Reading an antibody interface with Moritella acylphosphatase

The target is acylphosphatase from Moritella: MSQQGNQIIVHGRVQMVGFRYATAQQALQLGLTGHAINLKNGDVEVQIFGDKTELDKLIIWLREGPDTAQVDALEISALDYKMLSSFTQG

The starting binder is an antibody Fv: VH: EVQLVQSGAEVKKPGESLKISCKGSGYSFSNSFLGWVRQMPGKGLEWMGIINLRLSKTRYSPSFQGQVTISADKSISTAYLQWSSLKASDTAMYYCAREAPGRYSPNAFDYWGQGTLVTVSS VL: QSVLTQPPSVSGAPGQRVTISCTGSSSVIGDDTFAHWYQQLPGTAPKLLIYGDNNRPSGVPDRFSGSKSGTSASLAITGLQSEDEADYYCQSIDISLRAYVFGGGTKLTVL

Predicted structure:
Amino acid sequence: MSQQGNQIIVHGRVQMVGFRYATAQQALQLGLTGHAINLKNGDVEVQIFGDKTELDKLIIWLREGPDTAQVDALEISALDYKMLSSFTQG
Amino acid sequence: EVQLVQSGAEVKKPGESLKISCKGSGYSFSNSFLGWVRQMPGKGLEWMGIINLRLSKTRYSPSFQGQVTISADKSISTAYLQWSSLKASDTAMYYCAREAPGRYSPNAFDYWGQGTLVTVSS
Amino acid sequence: QSVLTQPPSVSGAPGQRVTISCTGSSSVIGDDTFAHWYQQLPGTAPKLLIYGDNNRPSGVPDRFSGSKSGTSASLAITGLQSEDEADYYCQSIDISLRAYVFGGGTKLTVL
Repeated sequence: MSQQGNQIIVHGRVQMVGFRYATAQQALQLGLTGHAINLKNGDVEVQIFGDKTELDKLIIWLREGPDTAQVDALEISALDYKMLSSFTQG
Repeated sequence: EVQLVQSGAEVKKPGESLKISCKGSGYSFSNSFLGWVRQMPGKGLEWMGIINLRLSKTRYSPSFQGQVTISADKSISTAYLQWSSLKASDTAMYYCAREAPGRYSPNAFDYWGQGTLVTVSS
Repeated sequence: QSVLTQPPSVSGAPGQRVTISCTGSSSVIGDDTFAHWYQQLPGTAPKLLIYGDNNRPSGVPDRFSGSKSGTSASLAITGLQSEDEADYYCQSIDISLRAYVFGGGTKLTVL
């Protein structure tokens, strides 16, 4: 499969609960690059790049998130692949 | 009105088992976080663990991992704290507390039970 | 085990201002965690006093205030009253351990 990208806007109680930290750990385990950043409205923006199979696994995980967070909804959109060297937190 | 009502005081001997309860009302129990806090006589508050009722997942303080079991029965809006074998050092007041649901109050406990006094003596 | 450090006691005269500090490592108090404060009157359960660093729940007088800077949170009580005599606890989460942490508590005496 070709390399792809997704943006996921994560709605819920997802800031100040270790969500970005947990997302980064999951992305690392799946070999994905991108970022997780806090948005001013209280949501988290996640961008991930890599193989479609691993992107889909992270999205499945994000529907629940870490047990410290409360994820209410995801807004998922496609992104063109970007070559990045790491996954960053904000 | 949010209420957390705990089971009554317990007097036990070392080695006995015990299960105490916390019943929540006036809010969506099944979509909440509920924690347990120990206070030994004359001492401060110690977080023991928490259950994420939406996910049915528990976390424990490292100090209490393997020492107690936190569980719930969502059908009766009740959480439990349980020991398989009590020690004299388990003598304490035990509080249940609801984590506040708002975006700016994660990890804060906004409503507390009245406490359950557990006395373990020979 | 993560630690939040509070002074064991503070005191003040009626009408005066006192502050209670709460310090910890950056994994427990910092930009990515909220600090919360509780009041425990003698013989009662704790009561949430301040949440999200500086917000008061309904019913808490505005003479109670919170702040956070760096790895230190602070509770301030102005117009001190005899009924403020209680134990005060800060609390946060250690993000790396996913564990909630209470400070050791501070006994406030009103002279």

The site includes Arg13 on a strand, a nonpolar loop from Met16 to Gly18, and Arg20 and Tyr21 on a helix. It also takes in Asn41 to Asp43 and an acidic stretch from Glu64 to Asp72. Binder residues carry H: or L: for the heavy or light chain, target residues have no prefix, and each chain is numbered sequentially. Every complex here is a model, and every outcome is computed rather than measured.

What is the effect of H:L55N on binding?

Prediction: Neutral. H:Leu55 in CDR-H2 rests against Glu64 and Asp67, whereas asparagine finds no lasting partner. A greasy side chain beside acids may contribute little to begin with. The starting design remains the parent sequence, the best so far, on which the next variant is built.

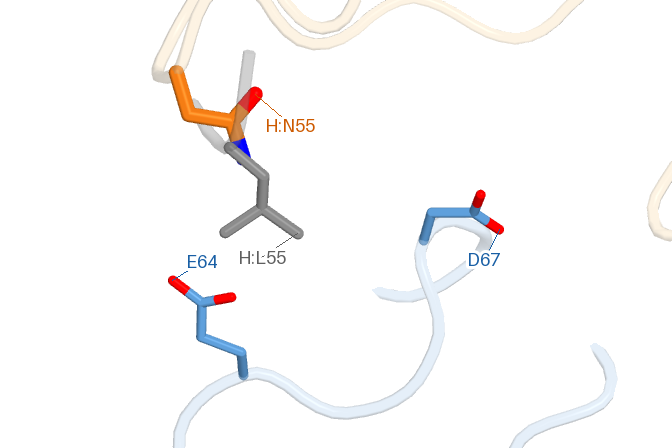
H:L55N beside Glu64 and Asp67, with the old side chain gray, the new one orange and target residues blue. The close-ups each come from a single predicted structure, whose polar contacts are dashed; the text follows the consensus of the predictions, so the two can differ.

What does H:R103H do to binding?

Prediction: It impairs binding. H:Arg103 in CDR-H3 hydrogen-bonds to the backbones of Gly12 and Asn41 and forms a salt bridge with Asp43. Histidine keeps only the packing against Gly42, probably because it is shorter and mostly uncharged. Arginine stays.

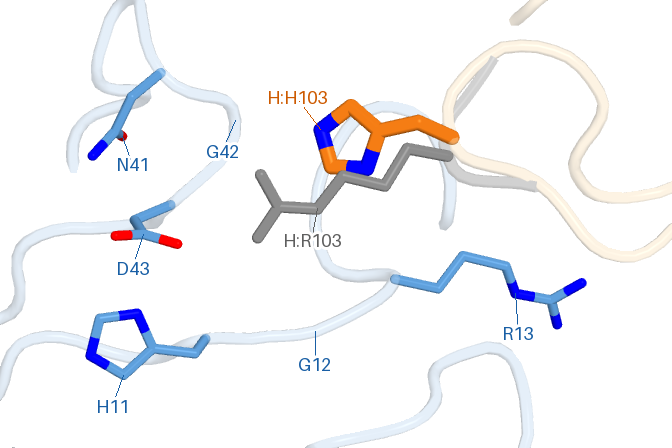
H:R103H with Gly12, Asn41, Gly42 and Asp43.

Which binds more tightly, the variant with H:A100Q and H:S105E or the parent sequence?

Prediction: The parent sequence, by far, so it stays. In CDR-H3, the H:Ala100 backbone hydrogen-bonds to Arg13, which H:Ser105 just brushes. The variant cannot be placed reliably on the target, so no new contacts explain the loss.

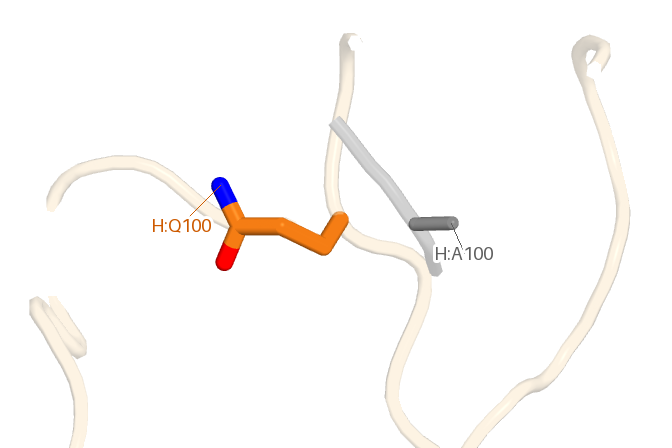
A close view of H:A100Q.

Would a variant with H:S30A, H:F33K and L:S96I bind less well than the parent sequence?

Prediction: No, it would bind better. In CDR-H1, H:Phe33 lies against Arg13 and Thr68, while lysine instead donates a hydrogen bond to the Asp67 backbone. L:Ile96 in CDR-L3 lays a nonpolar surface against Tyr21, where serine has no steady contact. Neither H:Ser30 nor H:Ala30 engages the target. Elsewhere, H:Asn107 gains a bond to the Thr68 backbone and L:Ile93 meets Val17 and Thr68, though some contacts with Gln70 and Asp67 go. No substitution can be credited alone, and all three enter the parent sequence.

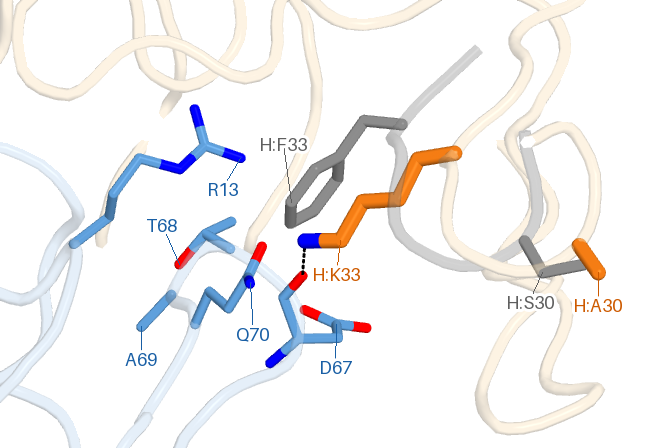
H:F33K and H:S30A with Arg13 and Asp67 through Gln70.

Are H:S105T, H:P106Y and H:N107P together an upgrade or a downgrade?

Prediction: A large downgrade. H:Thr105 gains a hydrogen bond to Arg13, but H:Tyr106 gives up proline's packing against Val17. H:Pro107 leans on Arg13 and, lacking a donor, cannot keep asparagine's bond to Thr68. L:Ile93 also leaves Val17 and Thr68. Moving a rigid proline may reshape CDR-H3. The variant is dropped.

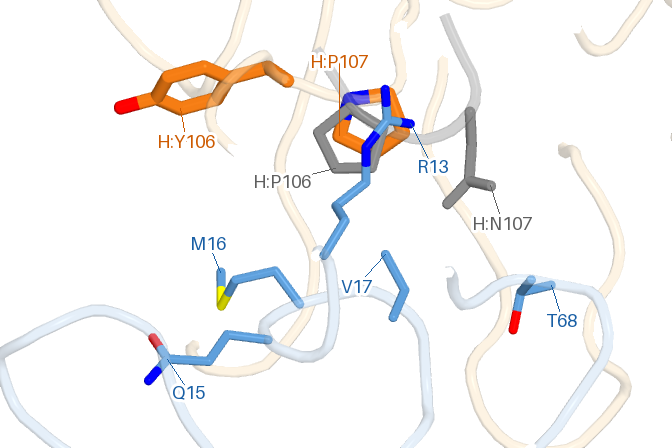
H:N107P and H:P106Y with Arg13, Val17 and Thr68.

What is the effect of L:D31L with L:D32N?

Prediction: Negative. In CDR-L1, the salt bridge from L:Asp32 to Arg20 becomes a hydrogen bond from neutral asparagine, while L:Asp31 and L:Leu31 alike only graze Met16. Lost charge pairing is the likeliest cause, and both aspartates stay.

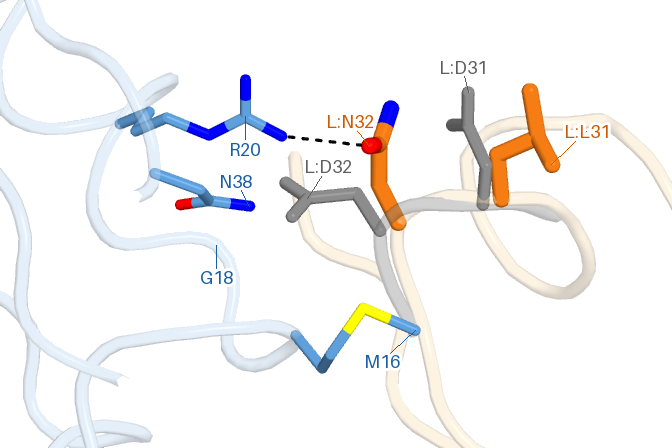
L:D31L and L:D32N with Met16, Gly18 and Arg20.

How does H:G102Y affect binding?

Prediction: It leaves binding about unchanged. The H:Gly102 backbone in CDR-H3 hydrogen-bonds to Arg13, which tyrosine merely skims. The contacts do not explain why that loss is tolerated. Glycine is retained.

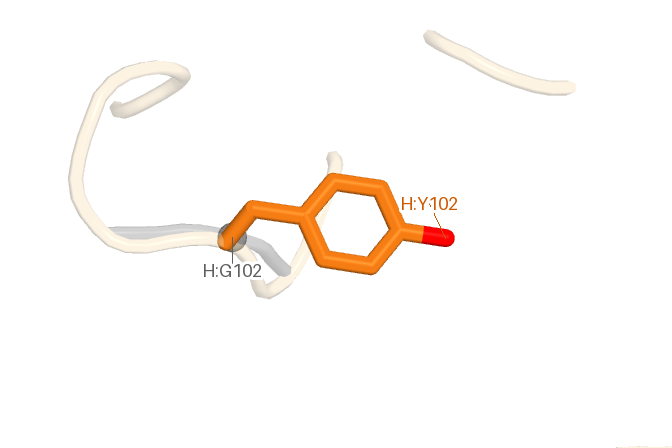
A close view of H:G102Y.

Compare the variant carrying H:A100D, L:F34T and L:I96V with the parent sequence: which binds more tightly?

Prediction: Neither; they look equivalent. H:Asp100 preserves the bond to Arg13, which comes from its backbone. The smaller L:Thr34 and L:Val96 still reach Met16 and Tyr21, respectively, suggesting some latitude in size. CDR-L1 adds contacts with Gly18 and Arg20, while H:Leu55 leaves Glu64. The parent sequence stands.

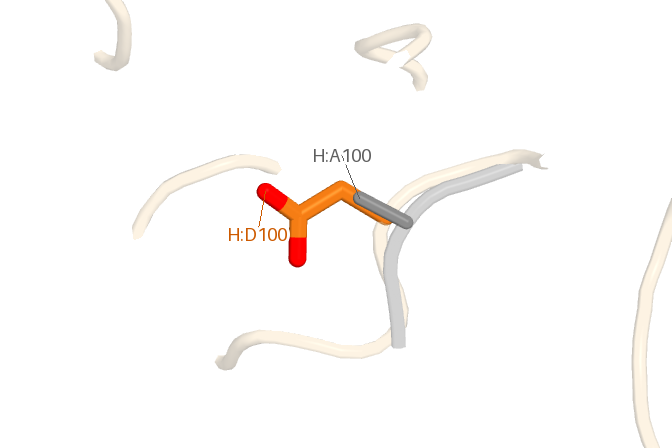
A close view of H:A100D.

Would the L:R98T variant bind less well than the parent sequence?

Prediction: No, it would bind better. In the current parent sequence, L:Arg98 in CDR-L3 lies against Pro66. Threonine sits against Asp67 and Thr68 instead, and H:Lys57 gains a salt bridge with Asp67. A compact side chain seems to suit this loop, and the substitution is carried forward.

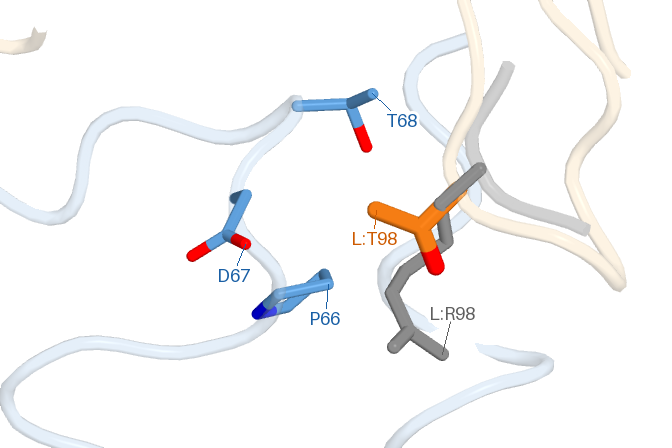
L:R98T with Pro66, Asp67 and Thr68.

Is H:E99Q with H:N107L an upgrade or a downgrade?

Prediction: A steep downgrade. Neutral H:Gln99 loses glutamate's salt bridge with Arg13, and H:Leu107 exchanges the Thr68 backbone bond for packing against Val17. Nonpolar contact apparently cannot make up for these polar links from CDR-H3, though their separate worth is unknown. Neither substitution is kept.

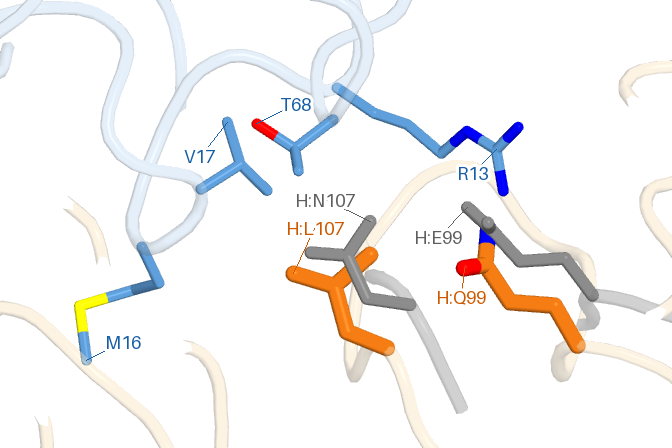
H:E99Q and H:N107L with Arg13, Val17 and Thr68.

What effect do H:R59Q and L:T98I have?

Prediction: Neutral. H:Gln59 in CDR-H2 still touches Asp67 but lacks arginine's salt bridge to it. L:Ile98 keeps threonine's contacts and adds Pro66. The changes may cancel, or both may be minor. The parent sequence is unchanged.

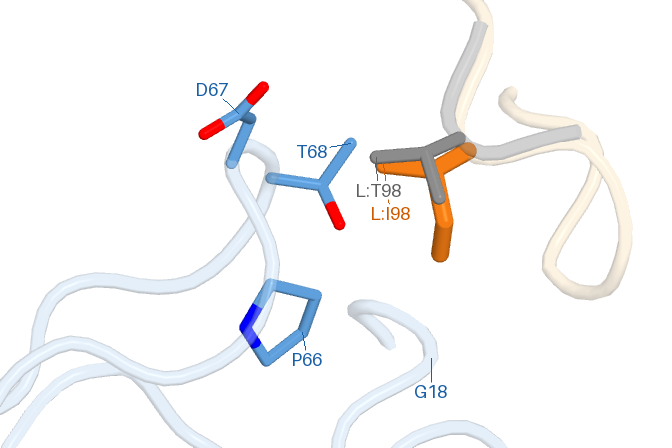
L:T98I with Pro66, Asp67 and Thr68.

What do H:K57N, H:P101R and L:D31E do to binding?

Prediction: They leave it much the same. H:Lys57 in CDR-H2 forms salt bridges with Glu64 and Asp67, which asparagine hardly reaches, so these may be dispensable. H:Arg101 and L:Glu31, like their predecessors, only brush Arg13 and Met16, respectively, while H:Pro106 gains packing against Arg13. Nothing is carried forward.

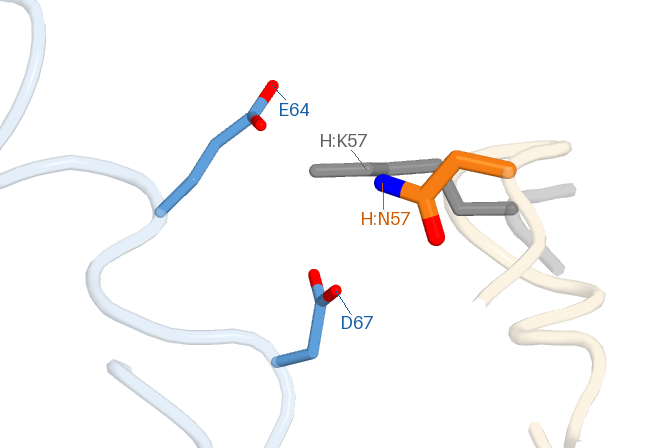
H:K57N with Glu64 and Asp67.

Which holds the target more tightly, the parent sequence or a variant with H:L55K, H:N107G and L:F34G?

Prediction: The parent sequence does, and it stays. H:Lys55 pairs with Glu64, but H:Lys57 loses that same partner. The glycines give up the bond from H:Asn107 to Thr68 and most of the contact between L:Phe34 and Met16. Stripping these side chains plausibly outweighs the gains, which include a salt bridge from H:Arg103 to Asp43.

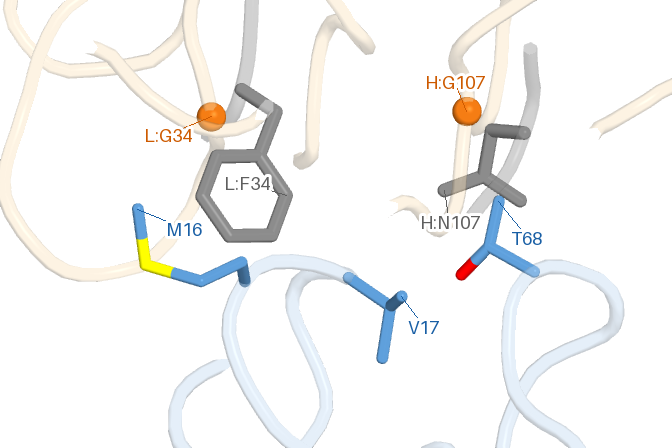
H:N107G and L:F34G with Met16, Val17 and Thr68.

Would a variant with H:N107Q and L:I95M bind less well than the parent sequence?

Prediction: Yes, far less well. H:Gln107 keeps an amide yet loses the Thr68 bond, suggesting that length matters. H:Lys33 loses its bonds to the Asp67 and Ala69 backbones and sits near Arg13, a like charge. L:Met95 keeps isoleucine's contact with Gly18 and adds Tyr21, but either substitution could be responsible. Both are discarded.

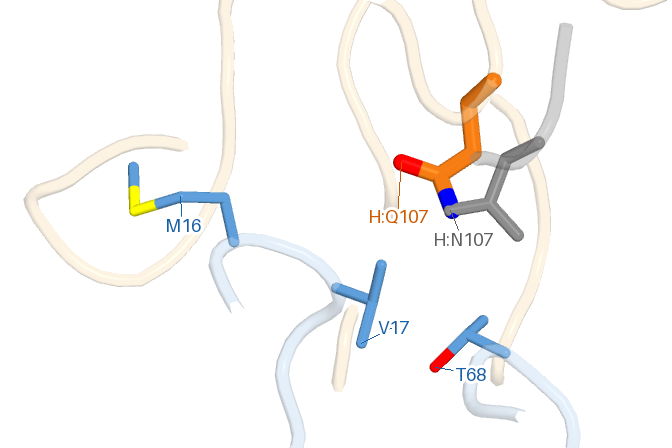
H:N107Q with Met16, Val17 and Thr68.

Is H:L55N with H:Y104G an upgrade or a downgrade?

Prediction: An upgrade, and both are kept. H:Asn55 replaces leucine's packing with a hydrogen bond to Glu64. Nearby, H:Asn52 bonds to Gln70, and H:Arg54 meets Gln70 and pairs with Asp72, although the links from H:Lys57 to Glu64 and H:Gly102 to Arg13 disappear. Neither H:Tyr104 nor H:Gly104 steadily touches the target. Since H:L55N alone is neutral in the starting design, the gain may depend on glycine freeing CDR-H3 or on the substitutions adopted since.

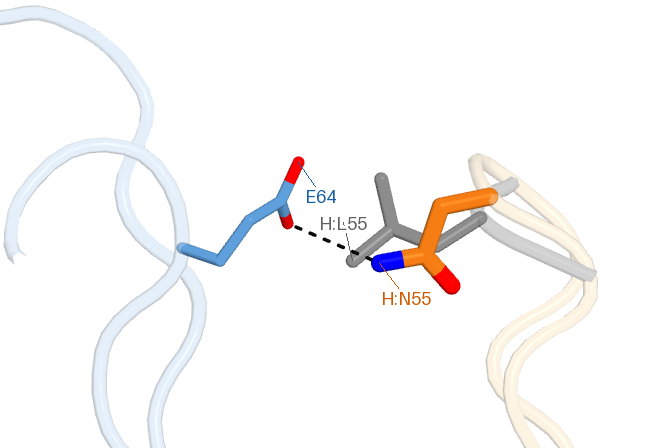
H:L55N with Glu64.

The best design overall, predicted to bind far better than the start, carries H:S30A, H:F33K, H:L55N, H:Y104G, L:S96I and L:R98T: VH: EVQLVQSGAEVKKPGESLKISCKGSGYSFANSKLGWVRQMPGKGLEWMGIINLRNSKTRYSPSFQGQVTISADKSISTAYLQWSSLKASDTAMYYCAREAPGRGSPNAFDYWGQGTLVTVSS VL: QSVLTQPPSVSGAPGQRVTISCTGSSSVIGDDTFAHWYQQLPGTAPKLLIYGDNNRPSGVPDRFSGSKSGTSASLAITGLQSEDEADYYCQSIDIILTAYVFGGGTKLTVL

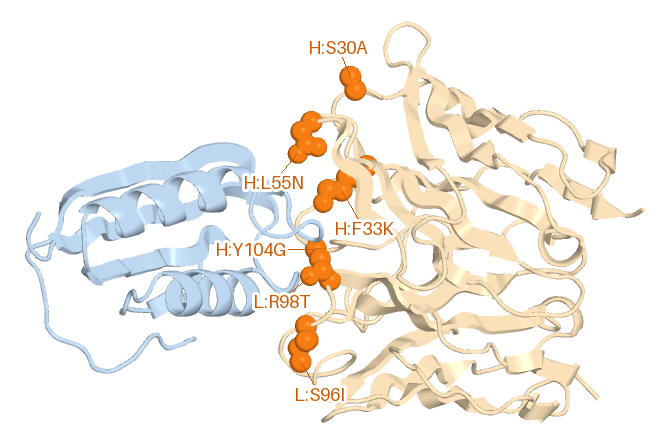
The final complex, with the target pale blue, the binder pale orange and the changed side chains as orange spheres.

What, then, does this target want? The predictions favor matched charges: H:Glu99 for Arg13, L:Asp32 for Arg20 and the long H:Arg103 for Asp43 and the nearby backbone. They also favor hydrogen-bond donors, H:Lys33 and H:Asn107, for the backbone from Asp67 to Ala69, and a polar CDR-H2 facing Glu64, Gln70 and Asp72. The light chain supplies packing, with L:Phe34 on Met16, L:Ile93 on Val17, L:Ile95 on Gly18, L:Ile96 on Tyr21 and the compact L:Thr98 on Asp67.

The models argue against histidine in place of H:Arg103 and, on the evidence of combined substitutions, against neutralizing H:Glu99 or L:Asp32. Replacing H:Asn107 also looks risky: it is never changed alone, but every variant lacking it is predicted to bind less well.